# Shaping a nanobody against a Campylobacterales malate dehydrogenase

A phenylalanine, just after a glutamate and a lysine in the chain, gave this site on Campylobacterales malate dehydrogenase its character: an aromatic ring beside opposite charges. The binder was a nanobody with the usual variable loops, CDR1, CDR2 and CDR3. The structures and outcomes described here are computed predictions, plausible but untested by experiment.

Target, possibly a single domain of the protein: MAKKKEIIDFRNKNITYVLEGITYKVLLLNKANMNVELSCFEKEKFTQNKTIPFAHLPKSIKSLIKPNIK

Starting nanobody: QVQLVESGGGSVQAGGSLRLSCAASGQTFYAYIVGWFRQAPGKEREGVAALIWVFRKTYYADSVKGRFTVSLDNAKNTVYLQMNSLKPEDTALYYCAAGRYTGDDPLSPSEYKYWGQGTQVTVSA

The predicted pose of the binder on its target:
Amino acid sequence: MAKKKEIIDFRNKNITYVLEGITYKVLLLNKANMNVELSCFEKEKFTQNKTIPFAHLPKSIKSLIKPNIK
Amino acid sequence: QVQLVESGGGSVQAGGSLRLSCAASGQTFYAYIVGWFRQAPGKEREGVAALIWVFRKTYYADSVKGRFTVSLDNAKNTVYLQMNSLKPEDTALYYCAAGRYTGDDPLSPSEYKYWGQGTQVTVSA
Repeated sequence: MAKKKEIIDFRNKNITYVLEGITYKVLLLNKANMNVELSCFEKEKFTQNKTIPFAHLPKSIKSLIKPNIK
Repeated sequence: QVQLVESGGGSVQAGGSLRLSCAASGQTFYAYIVGWFRQAPGKEREGVAALIWVFRKTYYADSVKGRFTVSLDNAKNTVYLQMNSLKPEDTALYYCAAGRYTGDDPLSPSEYKYWGQGTQVTVSA
């Protein structure tokens, strides 16, 4: 069983969304654990990276990145 | 690990145009602000133009507003500076830079982690 896991890179797609005044940019999807890495921006300034489950993304974003998964 | 390489510099008469390019090489480019800086002999390096690419928001020094345009081609990982209506005072070594913009001034060199080696622009009267 194995193994290896596939990282899908969205960094050059500029996929973003806003929640509670914070802009999130989708960086990577880890298909092995279905976690998504994001960059966060407040007032258009980078603040941090964070990782959340894919399921926590807004519905429109989940639909958007599904066509890019192979 | 990211390297930036500028090109497109050269000599031009006043009133002319040039387009500078800045190509990122190496690993996947993920800087969130890109900028152009310039340094004339005997002067400090100054910010010319910047683009916060997530928001497609641009900033320009007052001395170049209306004449210069910064843009980005995501697919080619390349930043451009279109320079129109060039003046002798635009003569300088032009640098491309990239970073993660966490401050208040997008034209401050301190916001930029990666720098190119520069390309010379010379504008004759």

Residues were numbered sequentially along each chain, without an antibody numbering scheme. Every substitution was made in the nanobody, on the best design so far, called the current lead.

## The binder's loops

The first design combined Y32F in CDR1 with G103P in CDR3. The starting nanobody had no reliable pose, so neither old residue had known contacts. Predicted affinity was lower. The variant also lacked a reliable pose, leaving the drop unexplained.

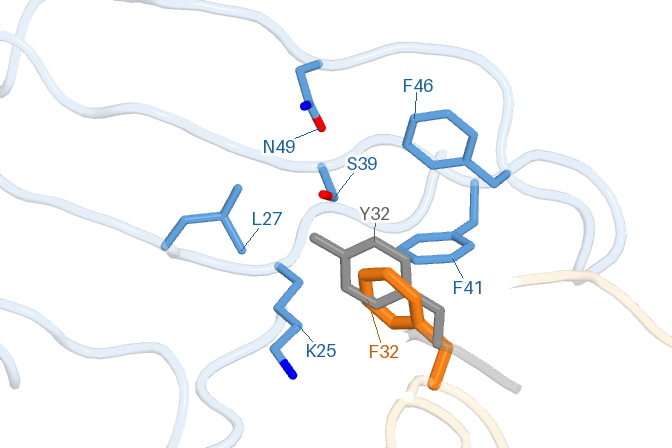
Y32F near target K25, S39, F41 and F46, with the old side chain gray, the new one orange and target residues blue. Dashes in these pictures mark polar contacts in a single prediction; only those that persist from model to model count as bonds in the text.

A31I/W53R/P106R changed a residue in each CDR, again with no earlier contacts to go by. Predicted affinity rose, and this became the current lead. A pose emerged in which R106 grazed target E44, while I31 and R53 made no lasting contact. Replacing proline may have freed CDR3, but no substitution could be credited individually.

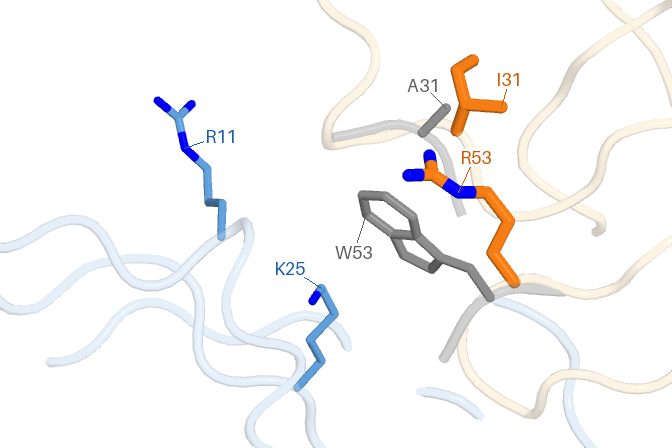
W53R and A31I, shown with target R11 and K25.

## Around target E44, K45 and F46

Y101G/E111D altered CDR3. Y101 had rested against target E44 and K45 and formed a backbone-to-backbone hydrogen bond with F46, whereas E111 had no steady contact. The pair gave higher predicted affinity and was carried forward. G101 kept the backbone bond, D111 stayed out of contact, and binder D104 now packed against K45. Removing the ring may have made room for D104, though the two changes were not separated.

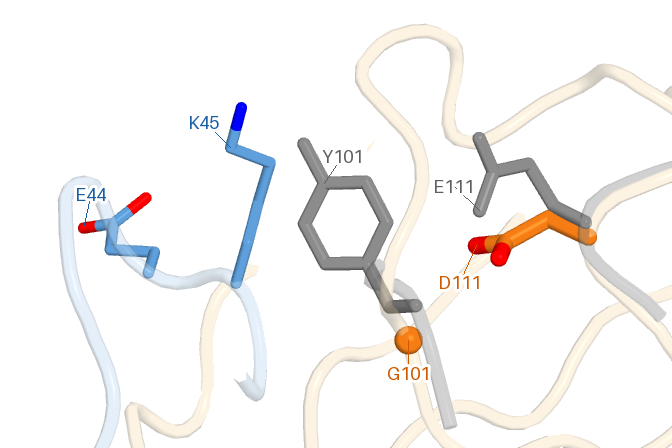
Y101G and E111D, shown with target E44 and K45.

D104Y replaced the aspartate that both packed against target K45 and formed a salt bridge with it. Predicted affinity fell. Tyrosine still lay against the lysine but offered no negative charge, suggesting that packing alone was a poor substitute.

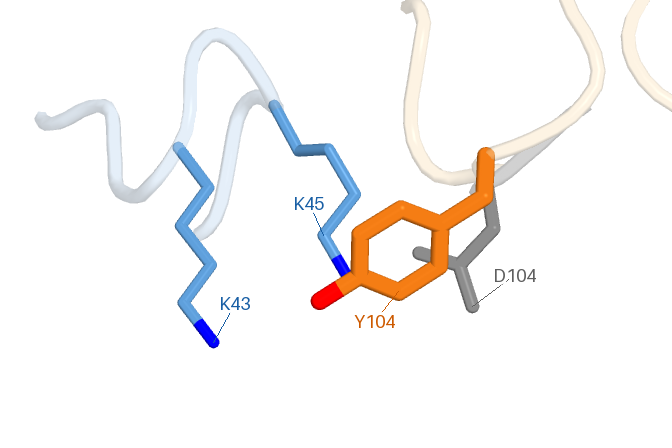
D104Y beside target K43 and K45.

Y59F, in CDR2, removed a hydroxyl from a residue that hydrogen-bonded to target E44. Predicted affinity was about the same, and the lead stood. F59 had no steady contact, so the bond probably contributed little, as is common when water can take a partner's place.

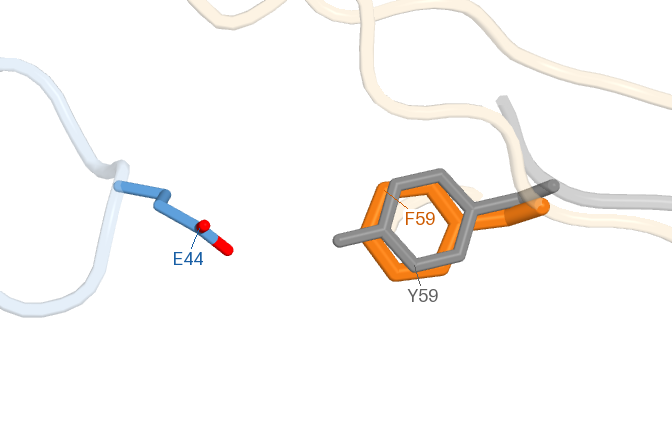
Y59F beside target E44.

T102I/D104S/R106K changed CDR3 where T102 packed on target F46, D104 paired with K45, and R106 now hydrogen-bonded to the backbone of K43. This design had much lower predicted affinity. No dependable pose remained. Serine could not supply the salt bridge, but the bulkier isoleucine or shorter lysine may also have mattered.

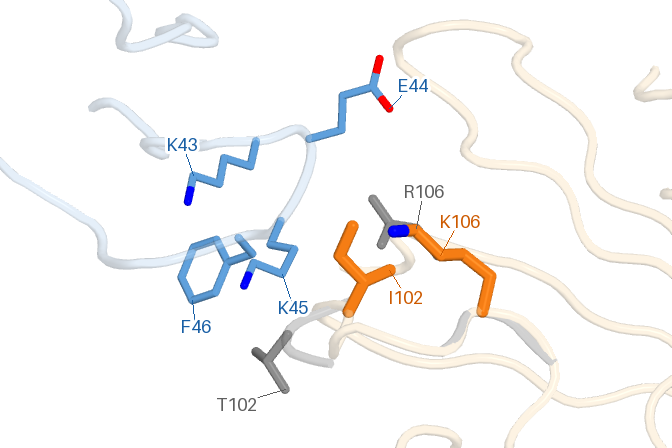
T102I and R106K overlaid on the lead's pose, with target K43, E44, K45 and F46.

## The target's strands and their edge

Binder Y32 lay across target K25, S39, F41 and F46 and hydrogen-bonded to S39. Y32D/D104N/R106D replaced it along with the partners of target K45 and the K43 backbone. Predicted affinity dropped sharply. The model found no convincing pose, plausibly because an aromatic ring, a negative charge and a hydrogen-bond donor were all removed together.

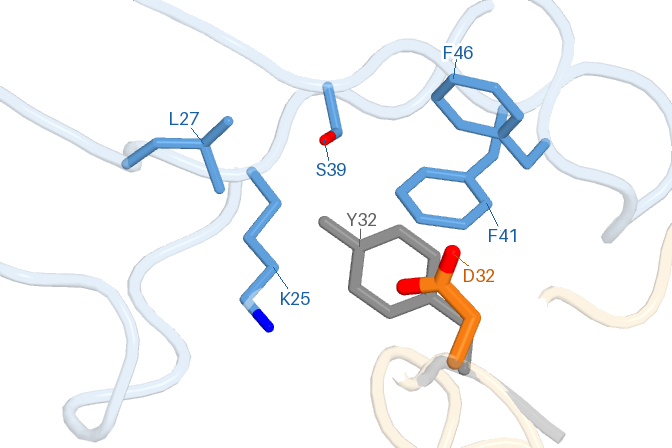
Y32D among target K25, L27, S39, F41 and F46.

Y32M/D104E exchanged the same tyrosine on the strands and the aspartate paired with target K45. Predicted affinity was far lower, and the pose became uncertain. Methionine lacked the flat ring and hydroxyl, while glutamate kept the charge on a longer arm. Either could have spoiled the fit.

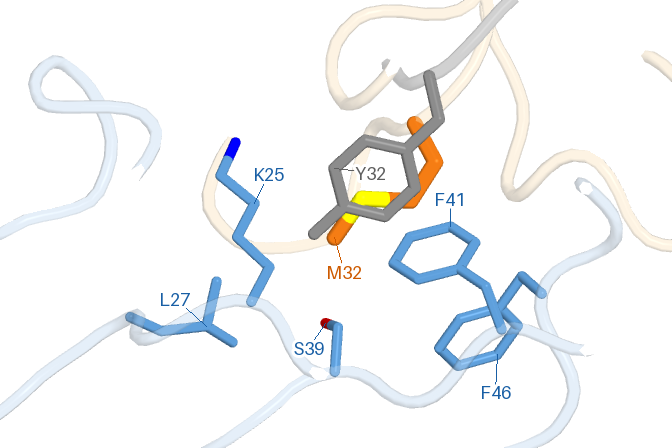
Y32M among target K25, L27, S39, F41 and F46.

G101D added a side chain to the glycine whose backbone bonded to target F46. A large fall in predicted affinity followed, with no settled pose. Since tyrosine had made the same backbone bond, glycine was not strictly required. Aspartate may instead have been repelled by target E44 or binder D104.

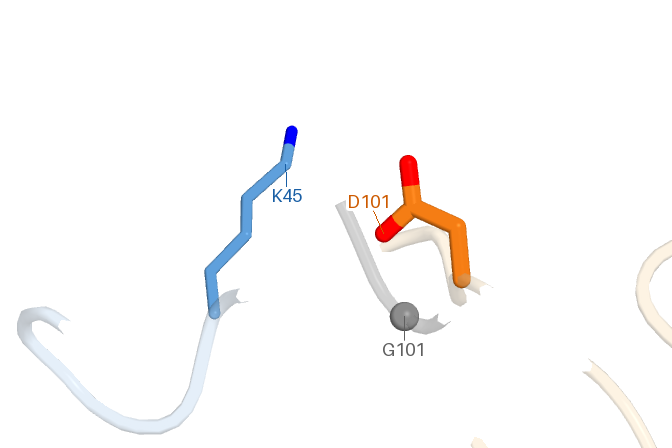
G101D near target K45.

## Target R11, N14 and the charged edge

F29Y added a hydroxyl to a CDR1 ring that packed against target R11. Predicted affinity hardly moved, and the substitution was not kept. Y29 retained that packing and also reached target N12, an extra contact apparently worth little.

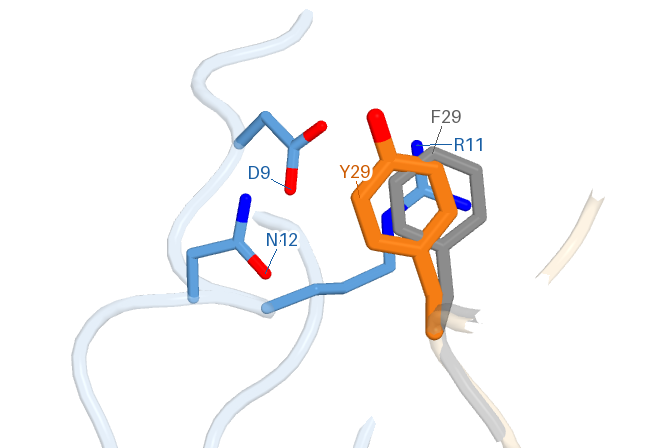
F29Y beside target D9, R11 and N12.

D104G stripped away the side chain that packed and paired with target K45. Predicted affinity was much lower, and the pose could no longer be trusted. This single change showed that position 104 mattered. Tyrosine had cost less, perhaps because it preserved packing, whereas glycine lost both packing and charge and may have loosened the loop.

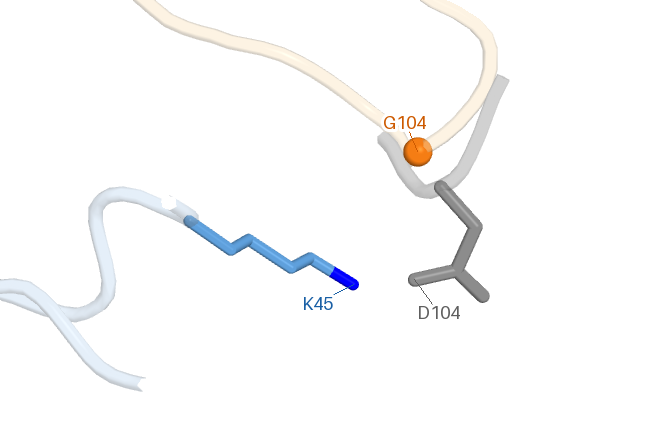
D104G beside target K45.

R56E/T102A reversed the charge of a CDR2 residue that brushed target N14 and shortened the threonine against target F46. Predicted affinity fell steeply, leaving no reliable pose. Alanine would have covered less of the ring, and glutamate added negative charge to a loop facing target E44, but their effects could not be separated.

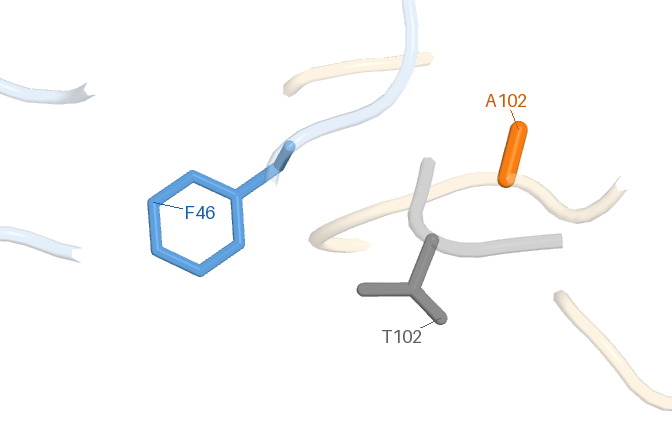
T102A overlaid on the lead's pose, with target F46.

## The target's aromatic face and its surroundings

Y30K/Y32R replaced two CDR1 tyrosines. Y30 had hydrogen-bonded to target R11 and packed on R11 and L27, while Y32 covered the strands. The result was far lower predicted affinity and an unresolved pose. Besides losing the rings, the design probably brought positive charges close to target R11 and K25.

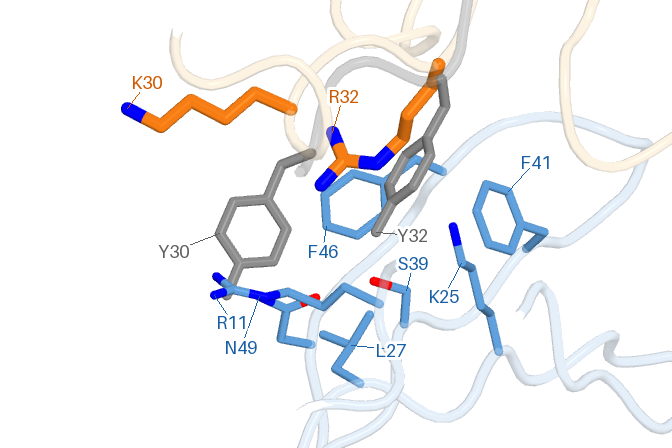
Y32R and Y30K, shown with target R11, K25, L27, S39, F41 and F46.

V54D/T102V changed the CDR2 valine resting on target F41 and the threonine resting on F46. Predicted affinity again decreased greatly, with no credible pose. Pressing a carboxylate against an aromatic face was probably costly, although losing the threonine hydroxyl could also have contributed.

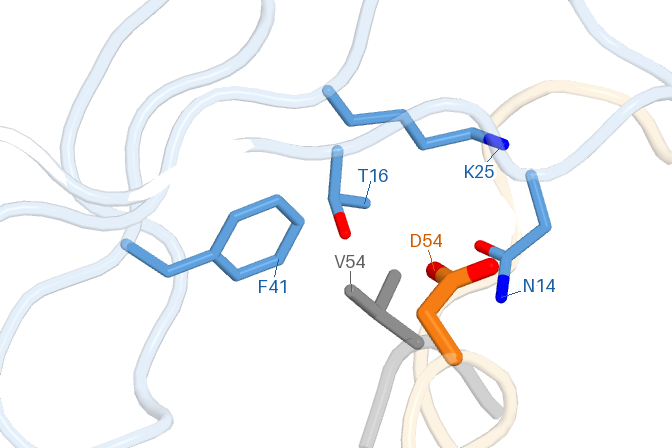
V54D overlaid on the lead's pose, with target N14, T16, K25 and F41.

I52S put a small polar residue in CDR2 where isoleucine had only grazed target E44. Predicted affinity was much higher, making this the current lead. S52 itself had no steady target contact, but the backbones of binder R53 and V54 gained hydrogen bonds to target N14. The bond from Y59 to target E44 disappeared, as did the packing of D104 on K45, though its salt bridge survived. The smaller side chain likely let CDR2 settle closer to N14.

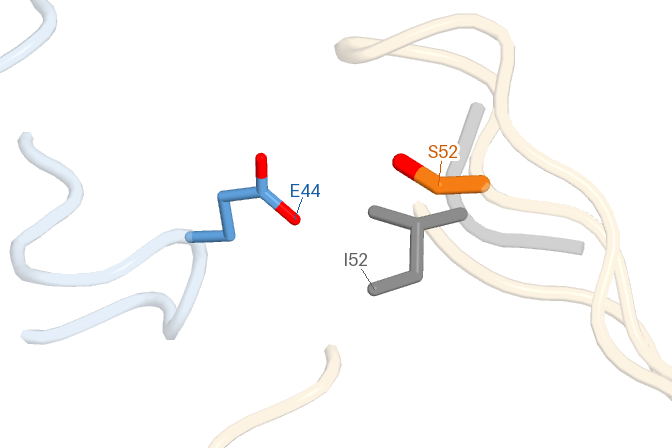
I52S near target E44.

R100M replaced a CDR3 arginine that packed against target F46. Predicted affinity was essentially unchanged, so arginine stayed. Methionine packed on the same ring, suggesting that a long side chain mattered more there than a charge.

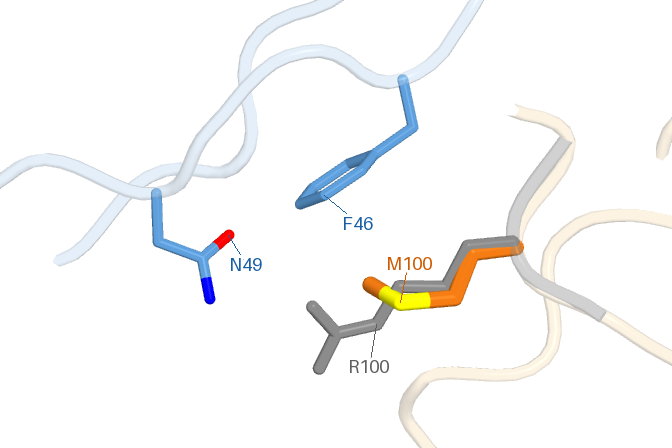
R100M beside target F46 and N49.

F29L/Y30A/Y32E removed the CDR1 rings. F29 and Y30 had packed on target R11, Y30 had also hydrogen-bonded to it, and Y32 had spanned the strands. Predicted affinity was far lower. L29 still touched R11, but A30 lost contact. E32 packed on target K25 and F41 and formed a salt bridge with K25, while losing S39 and F46. The new charge pair apparently could not offset the combined losses.

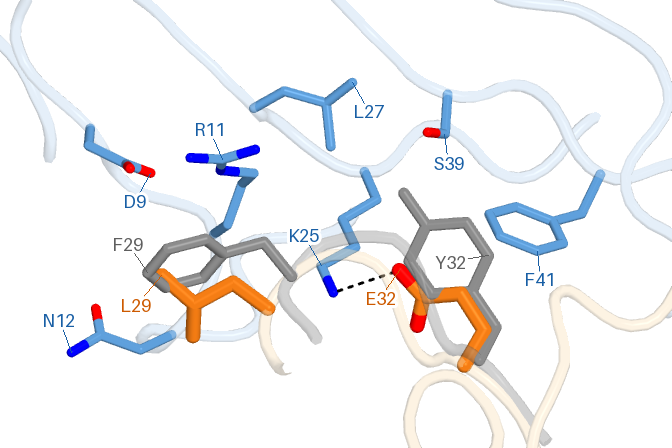
Y32E and F29L, shown with target R11, K25, S39 and F41.

## The whole interface

The best design overall carried A31I/I52S/W53R/Y101G/P106R/E111D. Its predicted affinity was far higher than that of the start, and its modelled interface was well defined.

Final nanobody: QVQLVESGGGSVQAGGSLRLSCAASGQTFYIYIVGWFRQAPGKEREGVAALSRVFRKTYYADSVKGRFTVSLDNAKNTVYLQMNSLKPEDTALYYCAAGRGTGDDRLSPSDYKYWGQGTQVTVSA

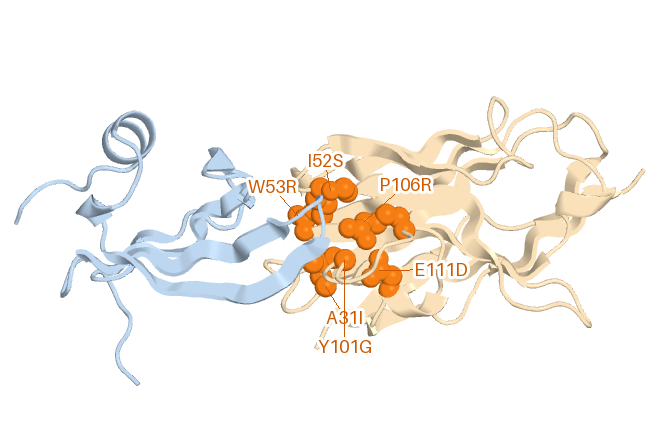
The final complex, with the target pale blue, the binder pale orange and side chains that differ from the start as orange spheres.

The predictions favored aromatic and nonpolar cover for the target's strands. Binder Y32 spanned K25, S39, F41 and F46, with a hydroxyl for S39. Binder V54 and F55 covered F41, with F55 also reaching T23 and E44, while R100 and T102 lay against F46. At target R11, they favored an aromatic residue at binder position 29 and tyrosine at 30. The evidence for positions 30, 32, 54 and 102 came only from combined substitutions, and F55 was never varied.

Around that core, the predictions favored aspartate at binder position 104 for target K45 and a small residue at 52, which seemed to let the CDR2 backbone bond to N14. Binder G101 and R106 bonded to the target backbone at F46 and E44, and K57, also never varied, paired with the E44 side chain. The Y59 hydroxyl and the R100 charge appeared dispensable. The changes to avoid, on these predictions, were aspartate at 101, loss of the charge at 104, and combinations that put charged residues in place of the CDR1 tyrosines or V54.